# Editing an antibody Fv against an acyl-CoA thioester hydrolase

The surface covered by this antibody Fv was made of two helical stretches and nearby loops on an acyl-CoA thioester hydrolase from Alphaproteobacteria. It combined alanines and phenylalanines with exposed backbone and a few charged side chains. All structures and binding outcomes here were computed, not measured.

Target sequence, possibly one domain of the protein: MARSDFKFHVTKRVRYAEIDAQRVVFNSRYLEYFDIGITEYWRAAGVYDRWPDHSSPEFHVARAEVDYKVPILLDEEIDICVRASRVGKSSMTFLFELHGAGKDDLRASGQLINVHVAEAQGAPAPVPDEFLFLFEAFEARALRA

Starting Fv: VH: QVQLQESGAELVRPGASVKLSCKASGYTFTYFPMNWVKQRPGQGLEWIGNIFPNSGYTNYNQKFKDKATLTVDKSSNTAYIQLSSPTSEDSAVYYCTRVFGPKPYWGQGTTLTVSA VL: DIQLTQSPALMSASPGEKVTMTCSASSSITSVYWYQQKPRSSPKPWIYLTSSLFSGVPARFSGSGSGTSYSLTISSMEAEDAATYYCQQLVSAPYTFGGGTKLELK

Here is the predicted structure of the unmutated complex.
């Protein structure tokens, strides 16, 4: 897996509040960075246009994974690289890499496994085709196995 | 009723940049990516690329990366393809198409002729 | 790039005949789409996801296949079915088309 596998990223600057006592980004902040990345990724793919007013298909995170490679420091700009990688019956997997901005400079990698529910607090339901289509068109490949 | 109305036939000289248009109606333009397809006489169909109207994000067939530029104007619900430095190999019919699921739509095609 | 090879390039059929044409992929794919094109017209969506007919397509048409081998079948040829048929994959960009099968009325 390499930075070149990602078509999309969001650049952000690391702020004082994100730093721990060791002067590096605190480990839990990486999940917040993934959330920032996936939000803007969904926006770029057109999700919020297609489903305005928070009406998009509902997903809950079932699993989050982060591999910490190289510390990230205060005031650095980082690229949060995001892509959809695989769709199961009711789940979508999003992959992430964090790099120094504009560089192939891997600081962390990870994934989120999101499960679709048809109603709030409901059981898992198949990923809607209209939702999947946006990401398949964005990634320019099929995502179902 | 969904319609994709393409611009009229074009005759251009080699090297004269050309921009073809595709006006969408009958649906919300920003909901679906727009695709472009080339068809040369006696040859099959070639996918050129797509564009997301909401963000301007594009995917290109590598073959057309240095030839075609896809853009949109959201205020007029119009997609564009611009062809740089046209040659006789660019003479073709160009289609815009909204390709997805049970209701894909194709424009009528724009014939481009690049003369000597 | 995934190449699609259609066979035969040209075929003829009499009214009432069963017609089968094929689309072969250079690597395994999950589905194909089929288009019908008549002279001076844009391609018309015909079959999606290998086997599902678009609205307005006659029931005599069917599609099947998996992996690298796909087919379009007309159970009983009619004059209006004379056209060129293209397959397309939407599995991985570039979204390639087959070279086409021209079907003529005998």
């Amino acid at each position: 897996m390499a930075r070149s596998d990602f078509k999309f990223h969001v650049t952000k600057r690391v702020r004082y509040a994100e730093i721990d006592a060791q002067r590096v980004v605190f480990n839990s902040r990486y999940l917040e960075y993934f959330d920032i990345g996936i939000t803007e990724y969904w926006r770029a793919a057109g999700v919020y246009d297609r489903w305005p007013d928070h009406s998009s298909p509902e997903f809950h995170v079932a699993r989050a994974e982060v591999d910490y490679k190289v510390p990230i420091l205060l005031d650095e700009e980082i690229d949060i690289c995001v892509r959809a990688s695989r769709v199961g019956k009711s789940s979508m997997t999003f992959l992430f890499e964090l790099h120094g901005a504009g560089k192939d400079d891997l600081r962390a990698s990870g994934q989120l496994i999101n499960v679709h529910v048809a109603e709030a607090q409901g059981a898992p339901a198949p990923v809607p085709d209209e939702f999947l289509f946006l990401f398949e068109a964005f990634e320019a490949r099929a995502l179902r196995a | 009723q969904v319609q994709l109305q393409e611009s009229g036939a074009e005759l251009v000289r080699p090297g004269a940049s050309v921009k073809l248009s595709c006006k969408a109606s009958g649906y919300t333009f920003t909901y679906f990516p727009m695709n472009w397809v080339k068809q040369r006489p006696g040859q099959g169909l070639e996918w050129i690329g797509n564009i997301f109207p909401n963000s301007g994000y594009t995917n290109y067939n590598q073959k057309f990366k240095d030839k075609a530029t896809l853009t949109v104007d959201k205020s007029s619900n119009t997609a564009y393809i611009q062809l740089s430095s046209p040659t006789s190999e660019d003479s073709a019919v160009y289609y815009c198409t909204r390709v997805f699921g049970p209701k894909p739509y194709w424009g009528q095609g724009t014939t481009l002729t690049v003369s000597a | 790039d995934i190449q699609l090879t259609q066979s035969p390039a040209l075929m003829s059929a009499s009214p009432g005949e069963k017609v089968t044409m094929t689309c072969s992929a250079s690597s395994s794919i999950t589905s194909v789409y089929w288009y019908q094109q008549k002279p001076r017209s844009s391609p018309k969506p015909w079959i999606y996801l290998t086997s599902s007919l678009f609205s307005g397509v006659p029931a005599r048409f069917s599609g099947s296949g998996s992996g690298t081998s796909y087919s379009l079948t007309i159970s009983s040829m009619e004059a209006e079915d004379a056209a060129t048929y293209y397959c397309q994959q939407l599995v991985s960009a570039p979204y390639t088309f087959g070279g086409g099968t021209k079907l003529e009325l005998k």

HC marks the binder's heavy chain and LC its light chain. Numbering runs sequentially along each chain and follows no antibody scheme. Each step was built on, and compared with, the best design so far.

## Step 1: HC Y57N

HC Y57, in CDR-H2, lay against target K7 and F138. Given asparagine here, the binder was predicted to bind far worse.

No reliable pose emerged, and tyrosine stayed. A short polar amide probably could not replace a broad ring against a phenylalanine and the hydrocarbon stem of a lysine.

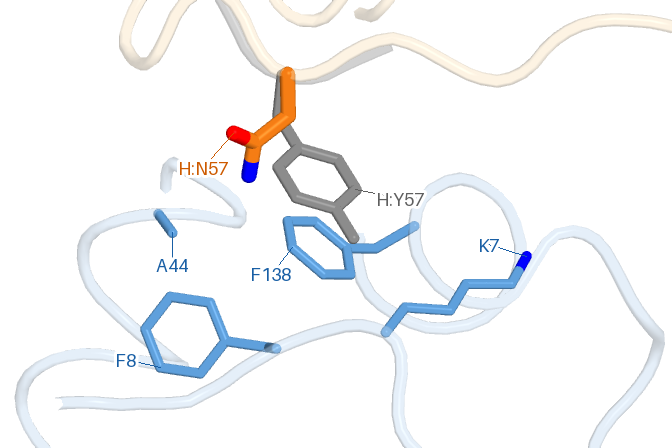
HC Y57N laid onto the earlier pose near target K7, F8, A44 and F138, with the old side chain gray, the new one orange and target residues blue. Here and below, any dashes link polar atoms that lie close in one sampled model; only those that persist from model to model count as bonds in the text.

## Step 2: LC Y95F

LC Y95, in CDR-L3, rested on target A140. With phenylalanine introduced, predicted affinity rose, and the edit was carried forward.

LC F95 still rested on A140, while elsewhere HC T30 gained a hydrogen bond to target D49. A nonpolar ring plausibly suited alanine's methyl group, although the local contacts did not explain the distant bond.

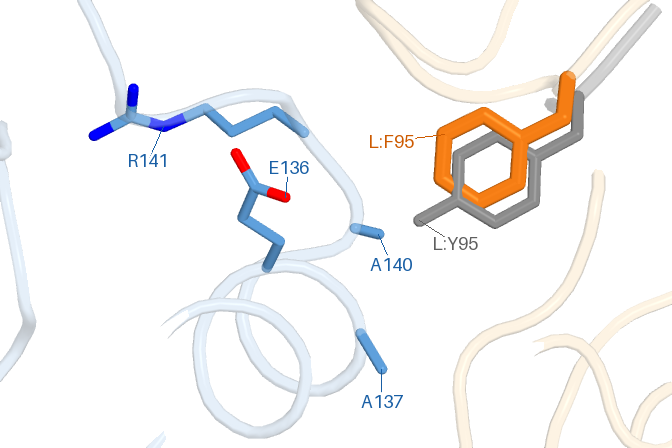
LC Y95F beside target E136, A137, A140 and R141.

## Step 3: HC T30H

HC T30, in CDR-H1, packed against target D49 and hydrogen-bonded to it. Histidine here made the binder a far worse one in the prediction.

The variant could not be placed with confidence and was dropped. Histidine can also donate a hydrogen bond, but its bulkier ring may not have fitted where threonine's compact hydroxyl met the carboxylate.

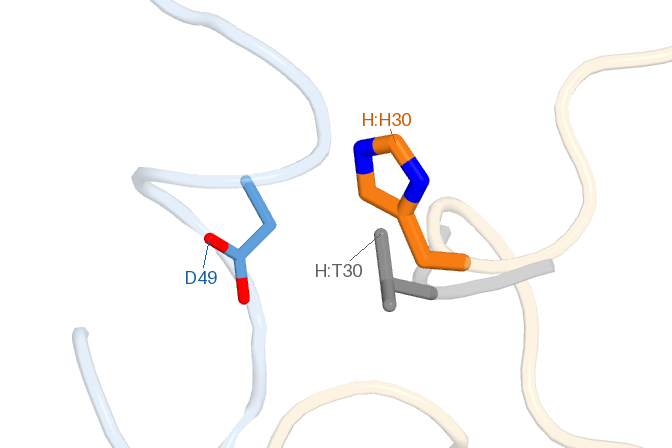
HC T30H beside target D49.

## Step 4: HC Y57F

Besides covering target K7 and F138, HC Y57 by now hydrogen-bonded to the K7 backbone. When phenylalanine was introduced, the modelled complex was tighter, and this became the best design so far.

HC F57 gave up the hydrogen bond but kept its packing. Together with the asparagine result, this suggested that the ring was the useful part, though the contacts did not show why removing the hydroxyl helped.

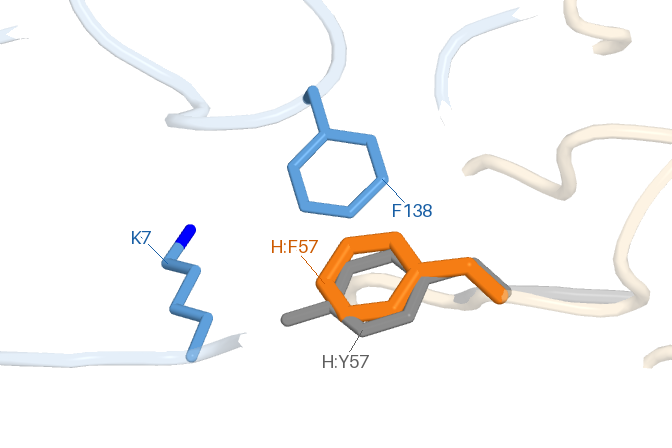
HC Y57F beside target K7 and F138.

## Step 5: HC F52L + LC L90Y + LC S92D + LC F95I

HC F52, in CDR-H2, sat on target A45, A137 and F138. In CDR-L3, LC L90 grazed target A142, LC S92 grazed A140 and R141, and LC F95 leaned on A140. These four edits loosened the binder's predicted grip greatly, and none was kept.

HC L52 and LC D92 retained their predecessors' partners, and LC Y90 made a backbone-to-backbone hydrogen bond with target A142. However, LC I95 had no lasting contact, and HC T30 let go of target D49. Replacing rings with smaller branched side chains may have thinned the packing, but no single edit could be blamed.

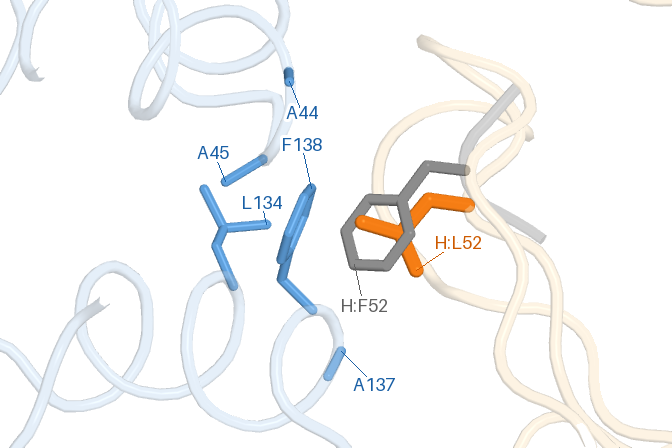
HC F52L beside target A44, A45, L134, A137 and F138.

## Step 6: HC F32Y + HC V99G + HC F100Y + LC F54Y

HC F32, in CDR-H1, only brushed target R50. HC V99 and HC F100 in CDR-H3, and LC F54 in CDR-L2, had no consistent target contact at this stage. The combined variant was predicted to bind more tightly than the best design so far, and all four edits were carried forward.

HC Y32 hydrogen-bonded to target R50 and E130 and packed against E130. HC G99 and HC Y100 lightly touched target F133, while LC Y54 still made no steady contact. A hydroxyl can both donate and accept hydrogen bonds, which suits such oppositely charged neighbors, but the gain could be credited only to the set.

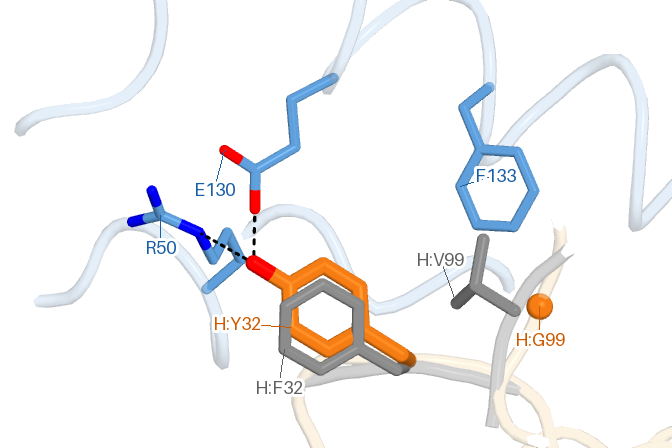
HC F32Y + HC V99G beside target R50, E130 and F133.

## Step 7: HC Y31L + HC F57L + LC L90V + LC S92R

HC Y31, in CDR-H1, lay against target D49 and R50, and HC F57 against K7 and F138. LC L90 skimmed target R141 and A142, and LC S92 skimmed A140 and R141. Given these edits, the binder was expected to bind far worse.

No dependable pose was found, and the set was discarded. The loss of flat aromatic surfaces, or a new positive charge near target R141, could have contributed, but these effects were not separated.

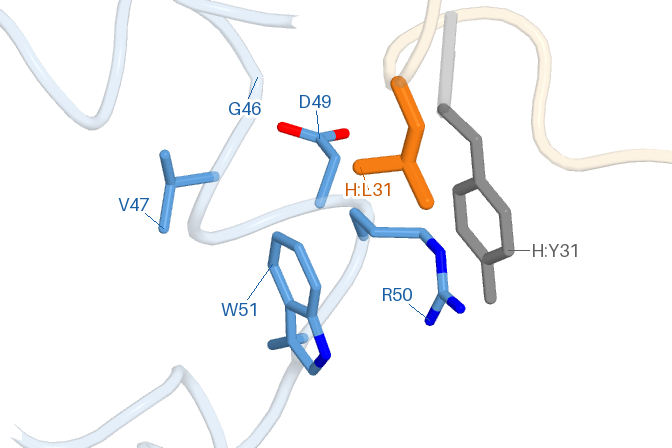
HC Y31L laid onto the earlier pose near target G46, V47, D49, R50 and W51.

## Step 8: HC G99W

HC G99 only just reached target F133. With tryptophan introduced, predicted affinity held roughly steady, so glycine stayed.

HC W99 found no lasting partner, although neighboring HC Y100 now packed against target F133. Tolerance of both the smallest and the largest residue suggested that this side chain contributed little directly.

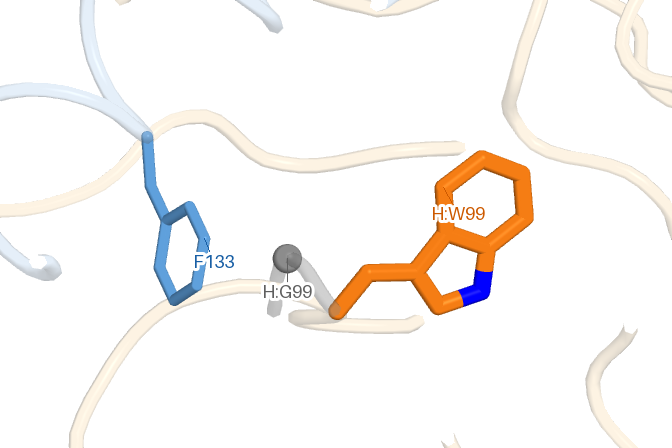
HC G99W near target F133.

## Step 9: HC F52Q

HC F52 spanned target A45, A137 and F138, bridging the helical stretches. Glutamine here made the modelled binding far worse, and the edit was rejected.

The Fv took a different pose, in which HC Q52 hydrogen-bonded to the backbone of target F6. A flexible polar amide was probably a poor match for the original nonpolar patch.

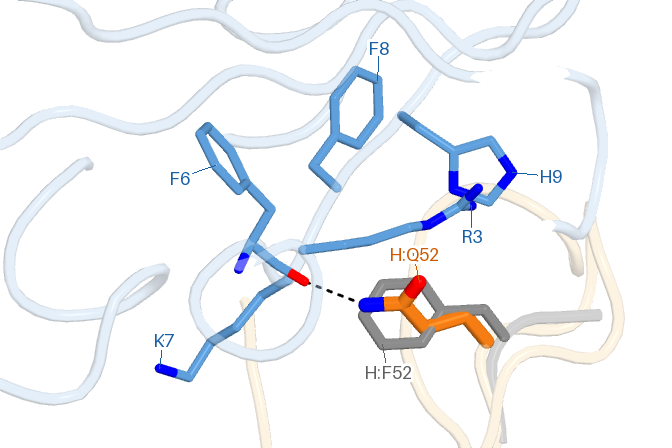
HC F52Q near target R3, F6, K7, F8 and H9, with the old binder laid onto the new pose.

## Step 10: HC N50D + HC N54F + LC L90E + LC S92A

In CDR-H2, HC N50 hydrogen-bonded to the backbone of target A137, and HC N54 to that of R43 and A44. LC L90 and LC S92 made only glancing contacts along target A140 to A142. When these edits were introduced, the predicted complex was far weaker, and they were set aside.

The model gave no trustworthy pose. Neither aspartate nor phenylalanine can donate a side-chain hydrogen bond as asparagine does, and the added negative charges may have been costly to bury. Which edit mattered remained unknown.

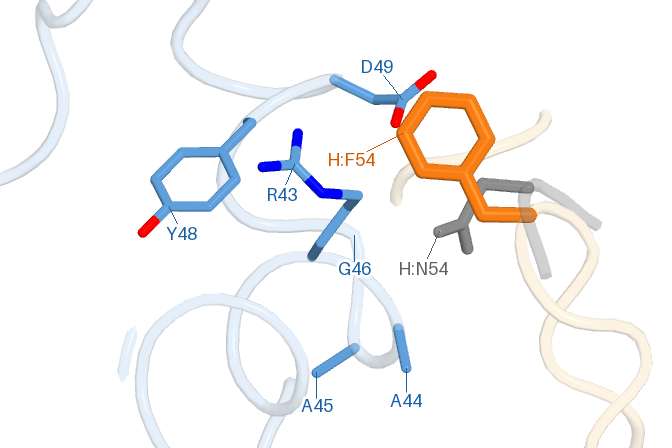
HC N54F laid onto the earlier pose near target R43, A44, A45, G46, Y48 and D49.

## Step 11: HC F52N

The HC F52 ring, seated on target A45, A137 and F138, was exchanged for asparagine. The binder's computed grip was thereby loosened sharply, and phenylalanine stayed.

No convincing pose remained. Like glutamine, asparagine presumably offered too little nonpolar surface to cover this patch.

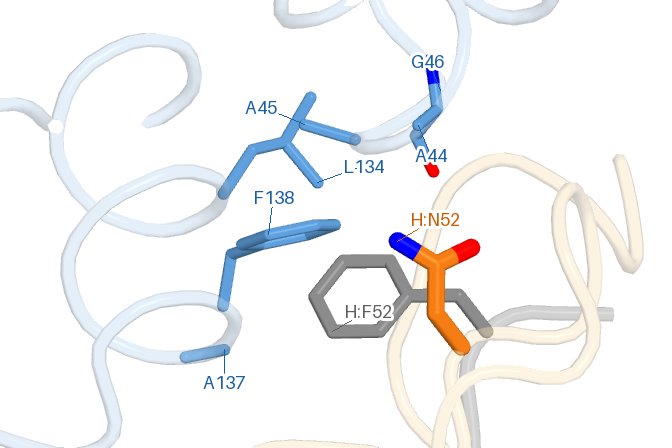
HC F52N laid onto the earlier pose near target A44, A45, G46, L134, A137 and F138.

## Step 12: HC Y32L

HC Y32 hydrogen-bonded to target R50 and E130 and leaned on E130. Taken alone, the leucine variant was predicted to bind about as tightly as the best design so far, and it was not adopted.

HC L32 packed against target F133 instead. Nonpolar contact may have compensated for the lost bonds, or those bonds may have been worth little. Either reading cautioned against crediting step 6 to the tyrosine's hydrogen bonds alone.

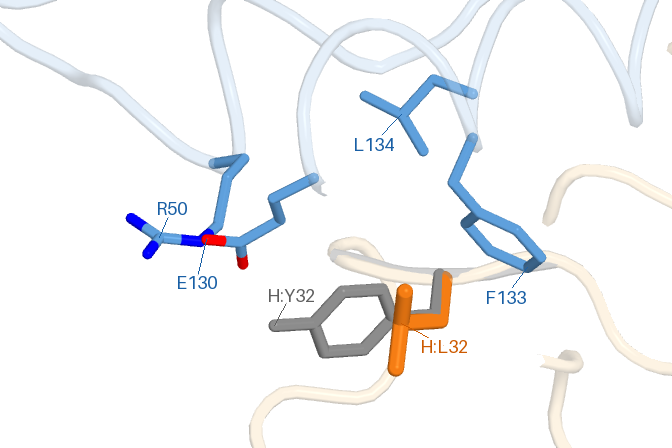
HC Y32L beside target R50, E130, F133 and L134.

## Step 13: HC F52H

HC F52 still covered target A45, A137 and F138. Given histidine instead, the binder was predicted to bind far worse, and the edit was dropped.

The pose changed, with HC H52 lying against target K7 and F138. A ring alone was apparently not enough: histidine is smaller and more polar than phenylalanine, and this site seemed to need a large nonpolar face.

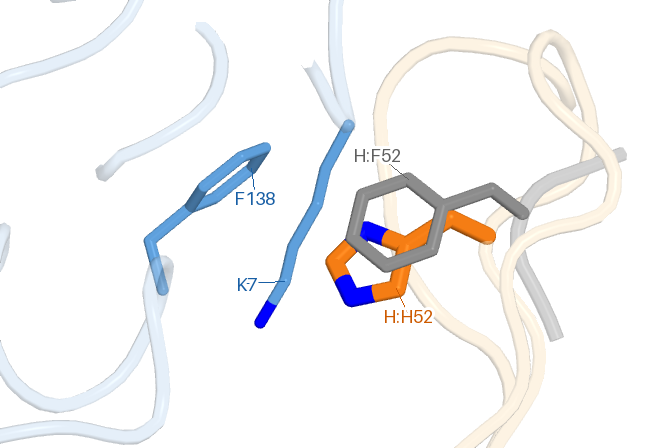
HC F52H near target K7 and F138, with the old binder laid onto the new pose.

## Step 14: HC N54Y

HC N54 hydrogen-bonded to the backbone of target R43 and A44. With tyrosine introduced, predicted affinity stayed about level, so asparagine was retained.

HC Y54 packed against target D49, while HC F52 gained contact with L134 and HC P102 with F133. Meanwhile, HC T30 lost its packing on target D49, and HC Y32 lost E130. Gains and losses may have cancelled. Since an aromatic residue was tolerated here, HC N54F alone seemed a doubtful explanation for step 10.

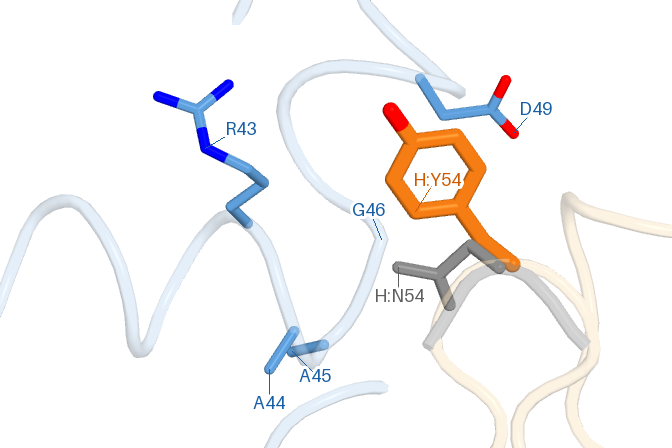
HC N54Y beside target R43, A44, A45, G46 and D49.

## The best design overall

The best design came from step 6 and carried HC F32Y + HC Y57F + HC V99G + HC F100Y + LC F54Y + LC Y95F. It was predicted to bind far better than the starting Fv, with a confidently modelled interface.

Final sequence: VH: QVQLQESGAELVRPGASVKLSCKASGYTFTYYPMNWVKQRPGQGLEWIGNIFPNSGFTNYNQKFKDKATLTVDKSSNTAYIQLSSPTSEDSAVYYCTRGYGPKPYWGQGTTLTVSA VL: DIQLTQSPALMSASPGEKVTMTCSASSSITSVYWYQQKPRSSPKPWIYLTSSLYSGVPARFSGSGSGTSYSLTISSMEAEDAATYYCQQLVSAPFTFGGGTKLELK

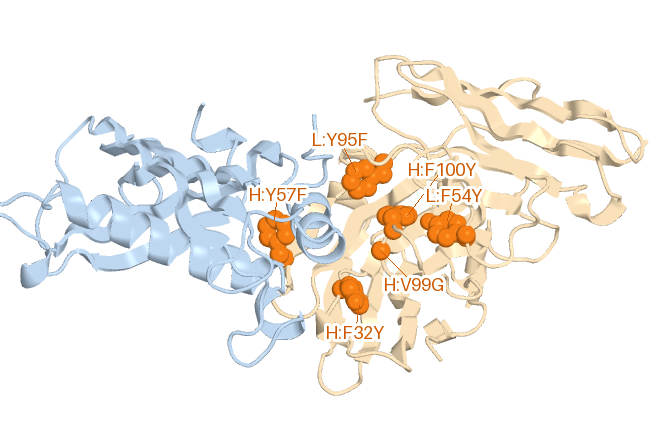
The whole final complex, with the target pale blue, the binder pale orange and side chains that differ from the start as orange spheres.

## What this target wants from a binder

The predictions favored nonpolar aromatic rings on the target's hydrophobic surface: HC F52 over A45, A137 and F138, HC F57 against K7 and F138, and LC F95 on A140. At the latter two positions, phenylalanine was preferred to tyrosine.

At the charged edge, they favored compact, hydroxyl-bearing HC T30 beside target D49, with HC Y31 covering D49 and R50. Small polar residues HC N50, HC S55 and HC N59 bonded to exposed target backbone, while LC V91 and LC A93 paired backbone to backbone with target A142 and A140. These contacts, like that of HC Y31, appeared in both the starting and final designs but were never tested singly.

There was latitude at HC 32 (tyrosine or leucine), HC 54 (asparagine or tyrosine) and HC 99 (glycine or tryptophan). The predictions argued against glutamine, asparagine or histidine at HC 52, asparagine at HC 57 and histidine at HC 30. Less conclusively, they also disfavored swapping several interface rings for branched aliphatic side chains at once.